User: The target is a TNase-like domain-containing protein from Gammaproteobacteria, and the chain here may be only one domain of it. The binder is a 66-residue minibinder. Both are numbered sequentially.
Target sequence: MLDGDTIEVLQDKKPVRIRLANIDAPEKKQAFGRWSTNQLKGLVAALPVTVTYTQTDRYGRIIGRVFTANGTEANRFMVQSGAAWVYDKYNSDNSLPALQRAAQEQKRGLWADSQPVPPWEWRHSK
Starting binder sequence: MSEEERKREEAIKRSKEMLKILNANGGIEIAALAALRRKGASKEEKQKVIDFFNSSNDKVSKIFSQ
Where does the binder sit?

Model: It lays two helices against a site built from target helix residues (Gly33 to Trp35, Asn38 to Gly42, Ala112) and the loops beside them (Lys28 to Phe32, Leu47, Asp113 to Gln115). The site mixes exposed aromatics, Phe32 and Trp35, with charged and polar groups such as Arg34, Asn38 and Asp113. The structures and the binding outcomes discussed here all come from computation, so each effect is a forecast, not a measurement.

User: The first mutant has leucine in place of Arg37 and methionine in place of Gln47. Does predicted binding to the target drop?

Model: Arg37, on the binder's first helix, forms a salt bridge with target Asp113, hydrogen-bonds to Ser114 and rests against Gln115. Gln47, on the second helix, hydrogen-bonds to the backbone of Lys29. Yes, predicted binding drops, and by a large margin. The model finds no reliable placement for this mutant, so there are no new contacts to read. Leucine cannot pair with Asp113, which probably hurts, but the two replacements came together and the blame can't yet be divided. The starting design remains the incumbent.

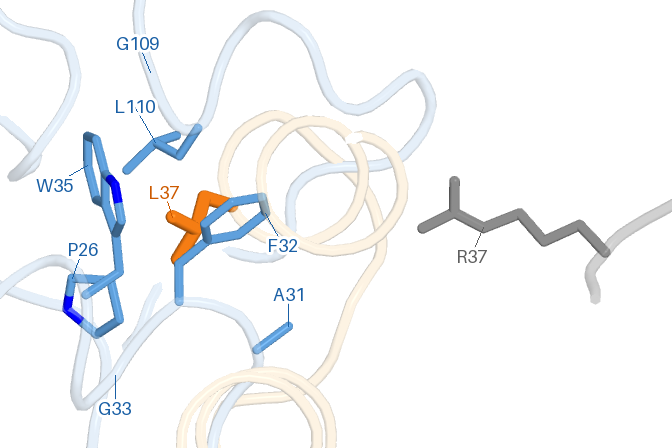
Leucine in place of Arg37, laid onto the starting design's pose, with the old side chain gray, the new one orange and target residues including Phe32, Trp35 and Gly109 blue. The close-ups each come from a single predicted structure, whose polar contacts are dashed; only those that persist from model to model count as bonds in the text.

User: Next, threonine in place of Leu22 and glutamine in place of Asn57. True or false: compared with the incumbent, this pair changes predicted binding very little?

Model: Leu22, on helix 1, lies against target Asn38, and its backbone hydrogen-bonds to Trp35. Asn57, on helix 2, touches Arg34 and Trp35, with a backbone hydrogen bond to Asn38. False; predicted binding improves greatly. Thr22 still touches Asn38 and adds a hydrogen bond to Gln39. Gln57 keeps its predecessor's contacts and adds a side-chain hydrogen bond to Asn38. Polar side chains plausibly suit this polar patch, though the pair can't be separated. Both replacements are carried forward in the new incumbent.

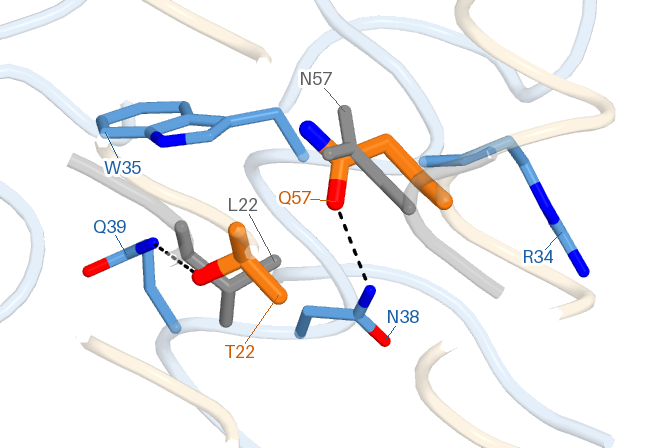
Glutamine in place of Asn57 and threonine in place of Leu22, shown with target residues Arg34, Trp35, Asn38 and Gln39.

User: Now leucine in place of Asn23 and isoleucine in place of Lys43. What is the effect on the binder's predicted affinity?

Model: Asn23, on helix 1, hydrogen-bonds to target Trp35 and Gln39. Lys43, on helix 2, has no lasting contact with the target. Predicted affinity decreases sharply. The modelled complex is too uncertain to show what replaces the lost bonds. Leucine's side chain can't form hydrogen bonds, which makes position 23 the likelier culprit, but this mutant alone doesn't prove it. The incumbent stays.

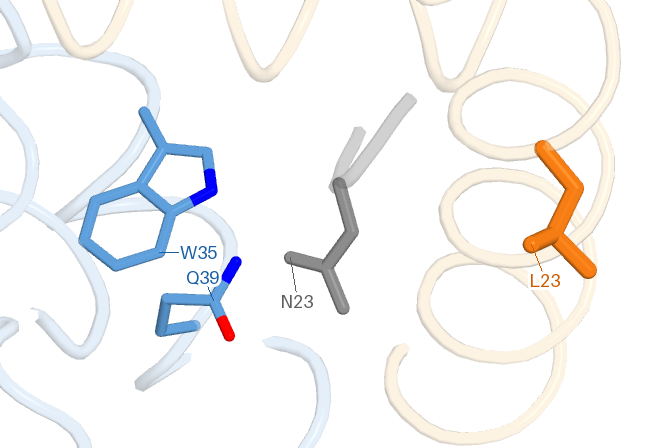
Leucine in place of Asn23, laid onto the earlier design's pose, near target residues Trp35 and Gln39.

User: Phenylalanine in place of Glu29, on its own. Is predicted binding lost?

Model: Glu29, on helix 1, lies against target Phe32. Yes, predicted binding declines, and heavily. Yet Phe29 still touches Phe32 and reaches Ala31 as well, while the binder's own Phe53 now meets Phe32 and Trp35. Only Leu33 loses its contact with Phe32. The contacts don't explain so large a fall; more aromatic surface here evidently isn't enough. The incumbent is unchanged.

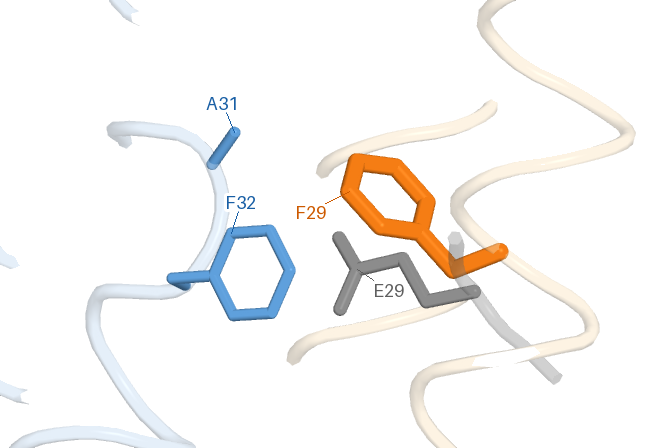
Phenylalanine in place of Glu29, beside target residues Ala31 and Phe32.

User: Aspartate in place of Asn54. Does it improve predicted binding?

Model: Asn54, on helix 2, uses its side chain to hydrogen-bond to the backbone of target Lys28, Gln30 and Arg34, and it also touches Arg34's side chain. No, the model expects much worse binding. Asp54 gains a salt bridge with Arg34 but loses all three backbone hydrogen bonds. Elsewhere, Arg8 leaves Leu47 and Arg37 gives up its bond to Ser114. The likely lesson is that one new charge pair doesn't repay the lost network. The incumbent holds.

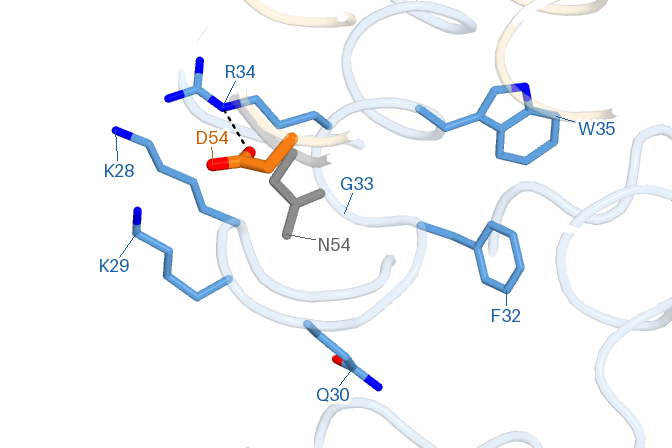
Aspartate in place of Asn54, with target residues Lys28, Gln30 and Arg34 among those drawn.

User: Phenylalanine in place of Asn23, together with serine in place of Asn54. Does predicted binding to the target drop?

Model: These are the two asparagines just described: Asn23 bonded to Trp35 and Gln39, Asn54 to the loop backbone around Lys28 and Gln30 and to that of Arg34. Yes, it drops a long way in the predictions, and no dependable arrangement emerges. Phenylalanine has no polar group to replace Asn23's bonds, and serine is shorter than asparagine, so either change could plausibly do harm. Their shares can't be told apart. The incumbent stays.

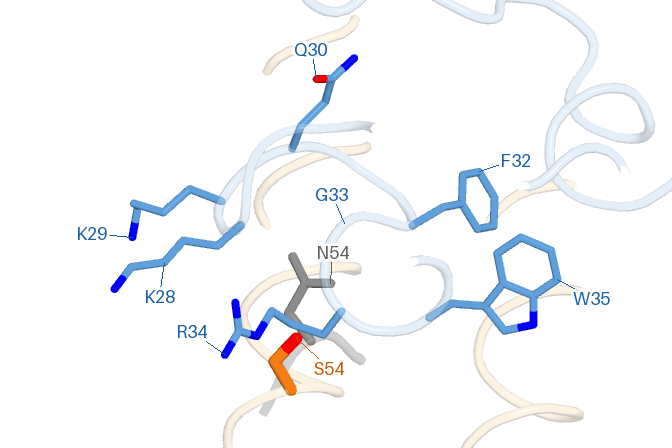
Serine in place of Asn54, laid onto the earlier design's pose, near target residues Lys28, Gln30 and Arg34.

User: Serine in place of Arg37, alone this time. True or false: predicted binding changes very little?

Model: Arg37 still holds its salt bridge with Asp113, its hydrogen bond to Ser114 and its contact with Gln115. False; predicted binding deteriorates severely. Again the model offers no trustworthy interface to inspect. Serine is small and uncharged, so it can't restore the salt bridge, and that is the probable reason. This single replacement also suggests that losing Arg37 could account for much of the first mutant's fall. The incumbent is kept.

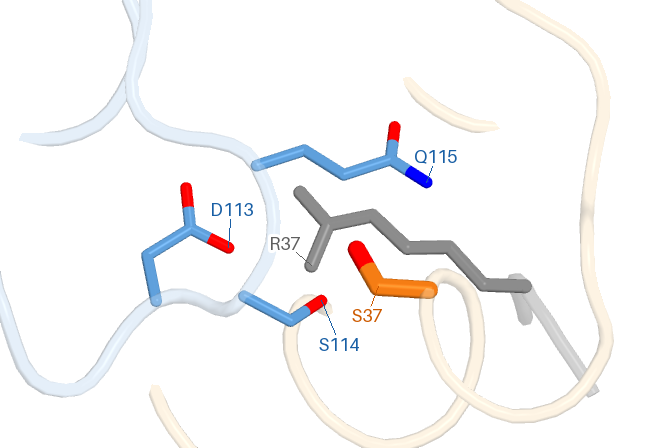
Serine in place of Arg37, laid onto the earlier design's pose, near target residues Asp113, Ser114 and Gln115.

User: Leucine in place of Gly26. What happens to predicted affinity?

Model: Gly26, on helix 1, has no side chain to offer and only grazes target Phe32 and Trp35. Predicted affinity increases clearly, though less dramatically than with the Thr22 and Gln57 pair. Leu26 settles against Phe32, Trp35 and Gly109. Asn23 loses its hydrogen bond to Gln39 but keeps the one to Trp35. The gain probably comes from nonpolar surface meeting the two aromatics. Leu26 joins Thr22 and Gln57 in the new incumbent.

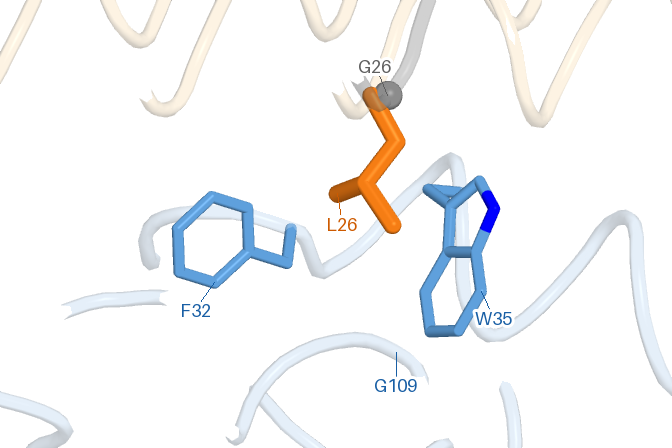
Leucine in place of Gly26, with target residues Phe32, Trp35 and Gly109.

User: Serine in place of Arg37 again, now with leucine in place of Asp58. Is predicted binding lost?

Model: Arg37 has the same contacts as before. Asp58, on helix 2, forms a salt bridge with target Arg34 and lies against it. Yes, predicted binding declines severely, with no settled complex to examine. The pair removes two opposite charges, each matched to a target partner. Serine at position 37 was already very damaging in the previous incumbent, so this result says little about Asp58 itself. The incumbent remains.

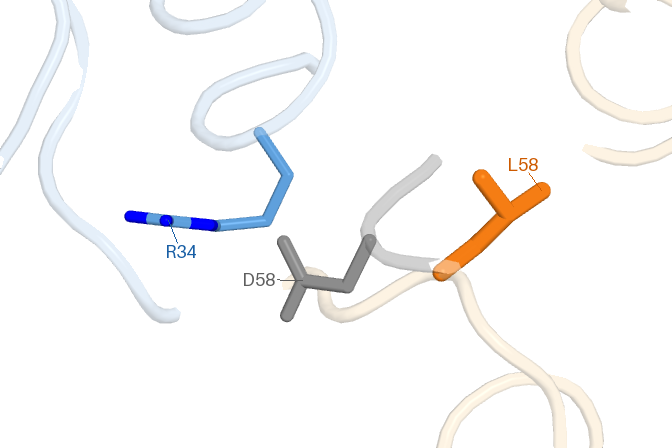
Leucine in place of Asp58, laid onto the earlier design's pose, near target residue Arg34.

User: Valine in place of Ile30 and methionine in place of Gln57. Does this improve predicted binding?

Model: Ile30, on helix 1, touches target Phe32, Ala112 and Asp113. Gln57 touches Arg34 and Trp35 and hydrogen-bonds to Asn38 through both backbone and side chain. No, the pair is predicted to make binding worse, though not catastrophically. Val30, one carbon shorter, no longer reaches Asp113. Met57 keeps everything except the side-chain hydrogen bond. Thr22 also loses its bond to Gln39, while Asn23 gains one there. Either replacement may contribute. The incumbent stands.

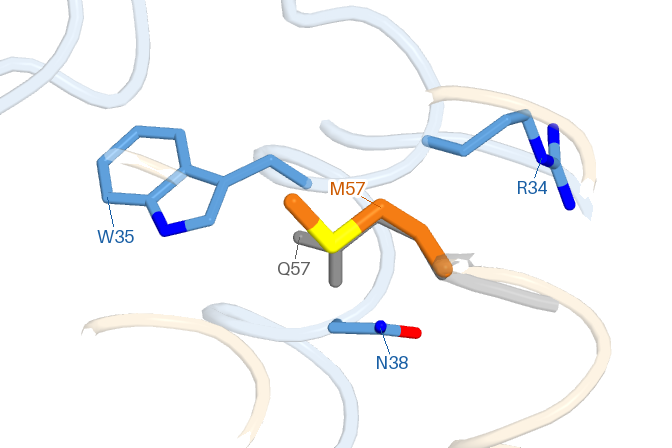
Methionine in place of Gln57, with target residues Arg34, Trp35 and Asn38.

User: Isoleucine in place of Leu19 and lysine in place of Ile50. Does predicted binding drop?

Model: Leu19, on helix 1, lies against target Gln39 and Gly42. Ile50, on helix 2, lies against Ala31. Yes, it drops far in the predictions, and the new interface can't be resolved. Lysine puts a charge where a nonpolar side chain met alanine, a plausible problem, while isoleucine is only a change of shape. Nothing here separates the two. The incumbent is retained.

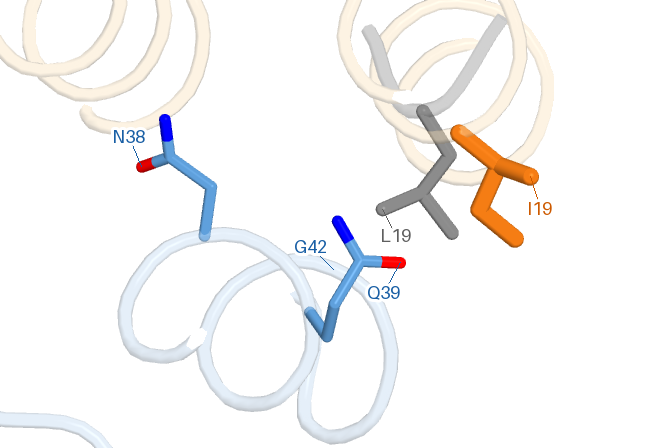
Isoleucine in place of Leu19, laid onto the earlier design's pose, near target residues Asn38, Gln39 and Gly42.

User: Arginine in place of Glu29. True or false: predicted binding changes very little?

Model: Glu29 still rests against Phe32. False; predicted binding deteriorates badly, and the model can't place the mutant with confidence. Arginine reverses the charge and phenylalanine removed it, so the negative charge may matter here. The contacts show no partner for it, however, so that remains a guess. The incumbent stays.

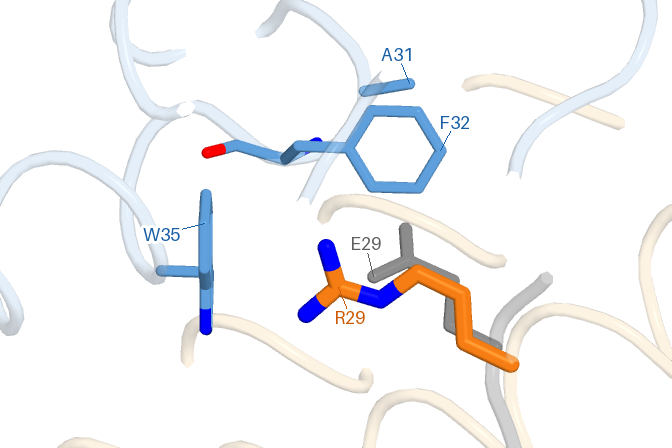
Arginine in place of Glu29, laid onto the earlier design's pose, near target residues Ala31, Phe32 and Trp35.

User: Histidine in place of Ser15. What is the effect on predicted affinity?

Model: Ser15, on helix 1, touches target Gly42 and hydrogen-bonds to its backbone. Predicted affinity decreases, a plain loss but not an extreme one. His15 still touches Gly42 and reaches Ala45, but the hydrogen bond is gone. The bulkier ring probably fits less well beside this glycine. The incumbent is unchanged.

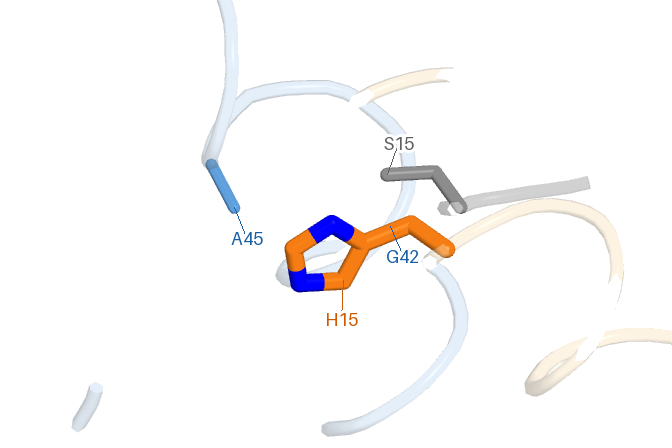
Histidine in place of Ser15, with target residues Gly42 and Ala45.

User: Isoleucine in place of Lys43, by itself. Is predicted binding lost?

Model: Lys43 makes only a glancing contact with target Ser125. No, it's preserved; the model sees about the same binding. Ile43 has no lasting contact, so little was at stake. This also points to leucine at position 23 as the main problem in the earlier pair, though that test used the previous incumbent. With no gain, the incumbent keeps Lys43.

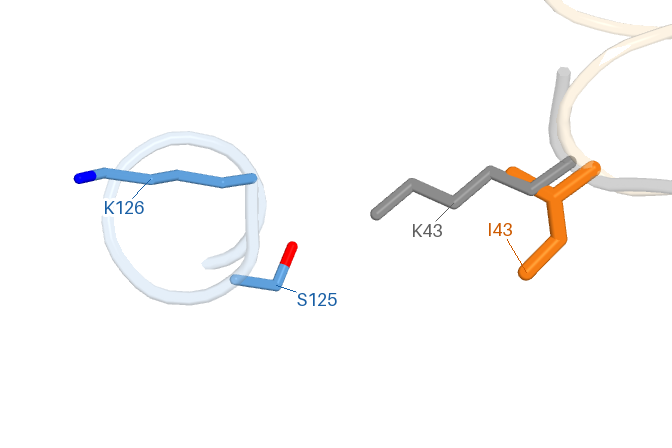
Isoleucine in place of Lys43, near target residues Ser125 and Lys126.

User: Alanine in place of Asp58, alone. Does it improve predicted binding?

Model: Asp58 holds its salt bridge and contact with target Arg34. No, it makes predicted binding much worse. Ala58 has no lasting contact with the target, and neighbouring Gln57 loses its touch on Arg34 and Trp35. Thr22 and Asn23 trade some hydrogen bonds without rescuing the mutant. Losing the charge that pairs with Arg34 is the likely cause. The incumbent holds.

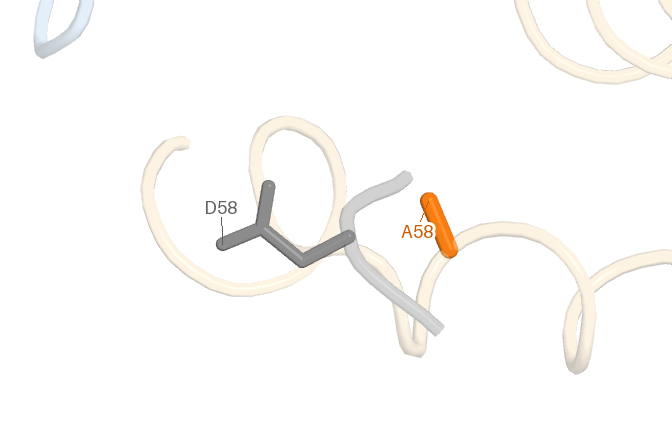
Alanine in place of Asp58, with the old binder laid onto the new pose and no target residue close enough to be drawn.

User: Finally, tyrosine in place of Gln47. Does predicted binding drop?

Model: Gln47's side chain hydrogen-bonds to the backbone of target Lys29. No, it holds roughly steady in the predictions. Tyr47 gives up that bond and forms one with Trp122. Asn54 loses its bond to the Lys28 backbone, while Asn23 regains one to Gln39. These exchanges may roughly cancel. The incumbent keeps Gln47.

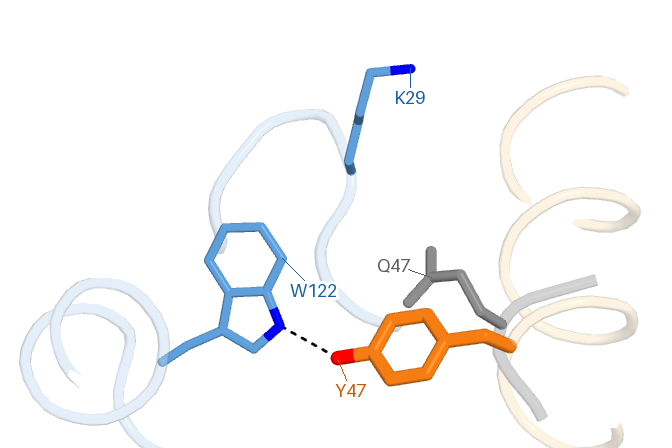
Tyrosine in place of Gln47, with target residues Lys29 and Trp122.

User: Which design is the overall best, then?

Model: The incumbent with threonine at 22, glutamine at 57 and leucine at 26, predicted to bind far better than the starting design.
Final binder sequence: MSEEERKREEAIKRSKEMLKITNANLGIEIAALAALRRKGASKEEKQKVIDFFNSSQDKVSKIFSQ

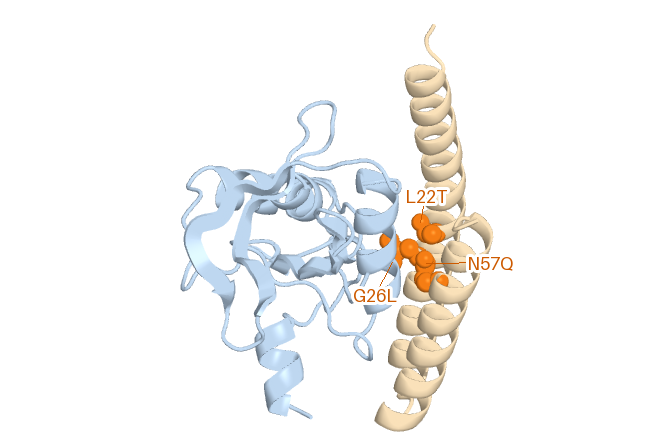
The whole final complex, with the target pale blue, the binder pale orange and the side chains that differ from the start as orange spheres.

User: What does this target want from a binder?

Model: The predictions favor charges placed opposite their partners. Keep a positive arginine at 37 for Asp113 and Ser114, and a negative aspartate at 58 for Arg34; removing either one alone is predicted to be very costly.

They favor asparagine at 54, whose side chain holds the backbone of Lys28, Gln30 and Arg34. Even aspartate, nearly the same size, falls far short. Asparagine at 23 also looks important, since both nonpolar substitutes accompany large predicted losses, though only in pairs.

Against Phe32 and Trp35, a sizeable nonpolar side chain at 26 helps. That doesn't extend to 29, where glutamate outperforms both phenylalanine and arginine for reasons the contacts leave unclear. Near Asn38 and Gln39, polar threonine at 22 and glutamine at 57 are favored as a pair, with their separate shares unknown. Beside Gly42, small, polar serine at 15 is preferred to histidine.

Isoleucine at 30, leucine at 19 and isoleucine at 50 are best left alone, though they were changed only in pairs. Positions 43 and 47 look more forgiving: isoleucine and tyrosine, respectively, leave predicted binding about level. Above all, avoid stripping out the charges that face Asp113 and Arg34, or trading Asn54's hydrogen bonds for a single new salt bridge.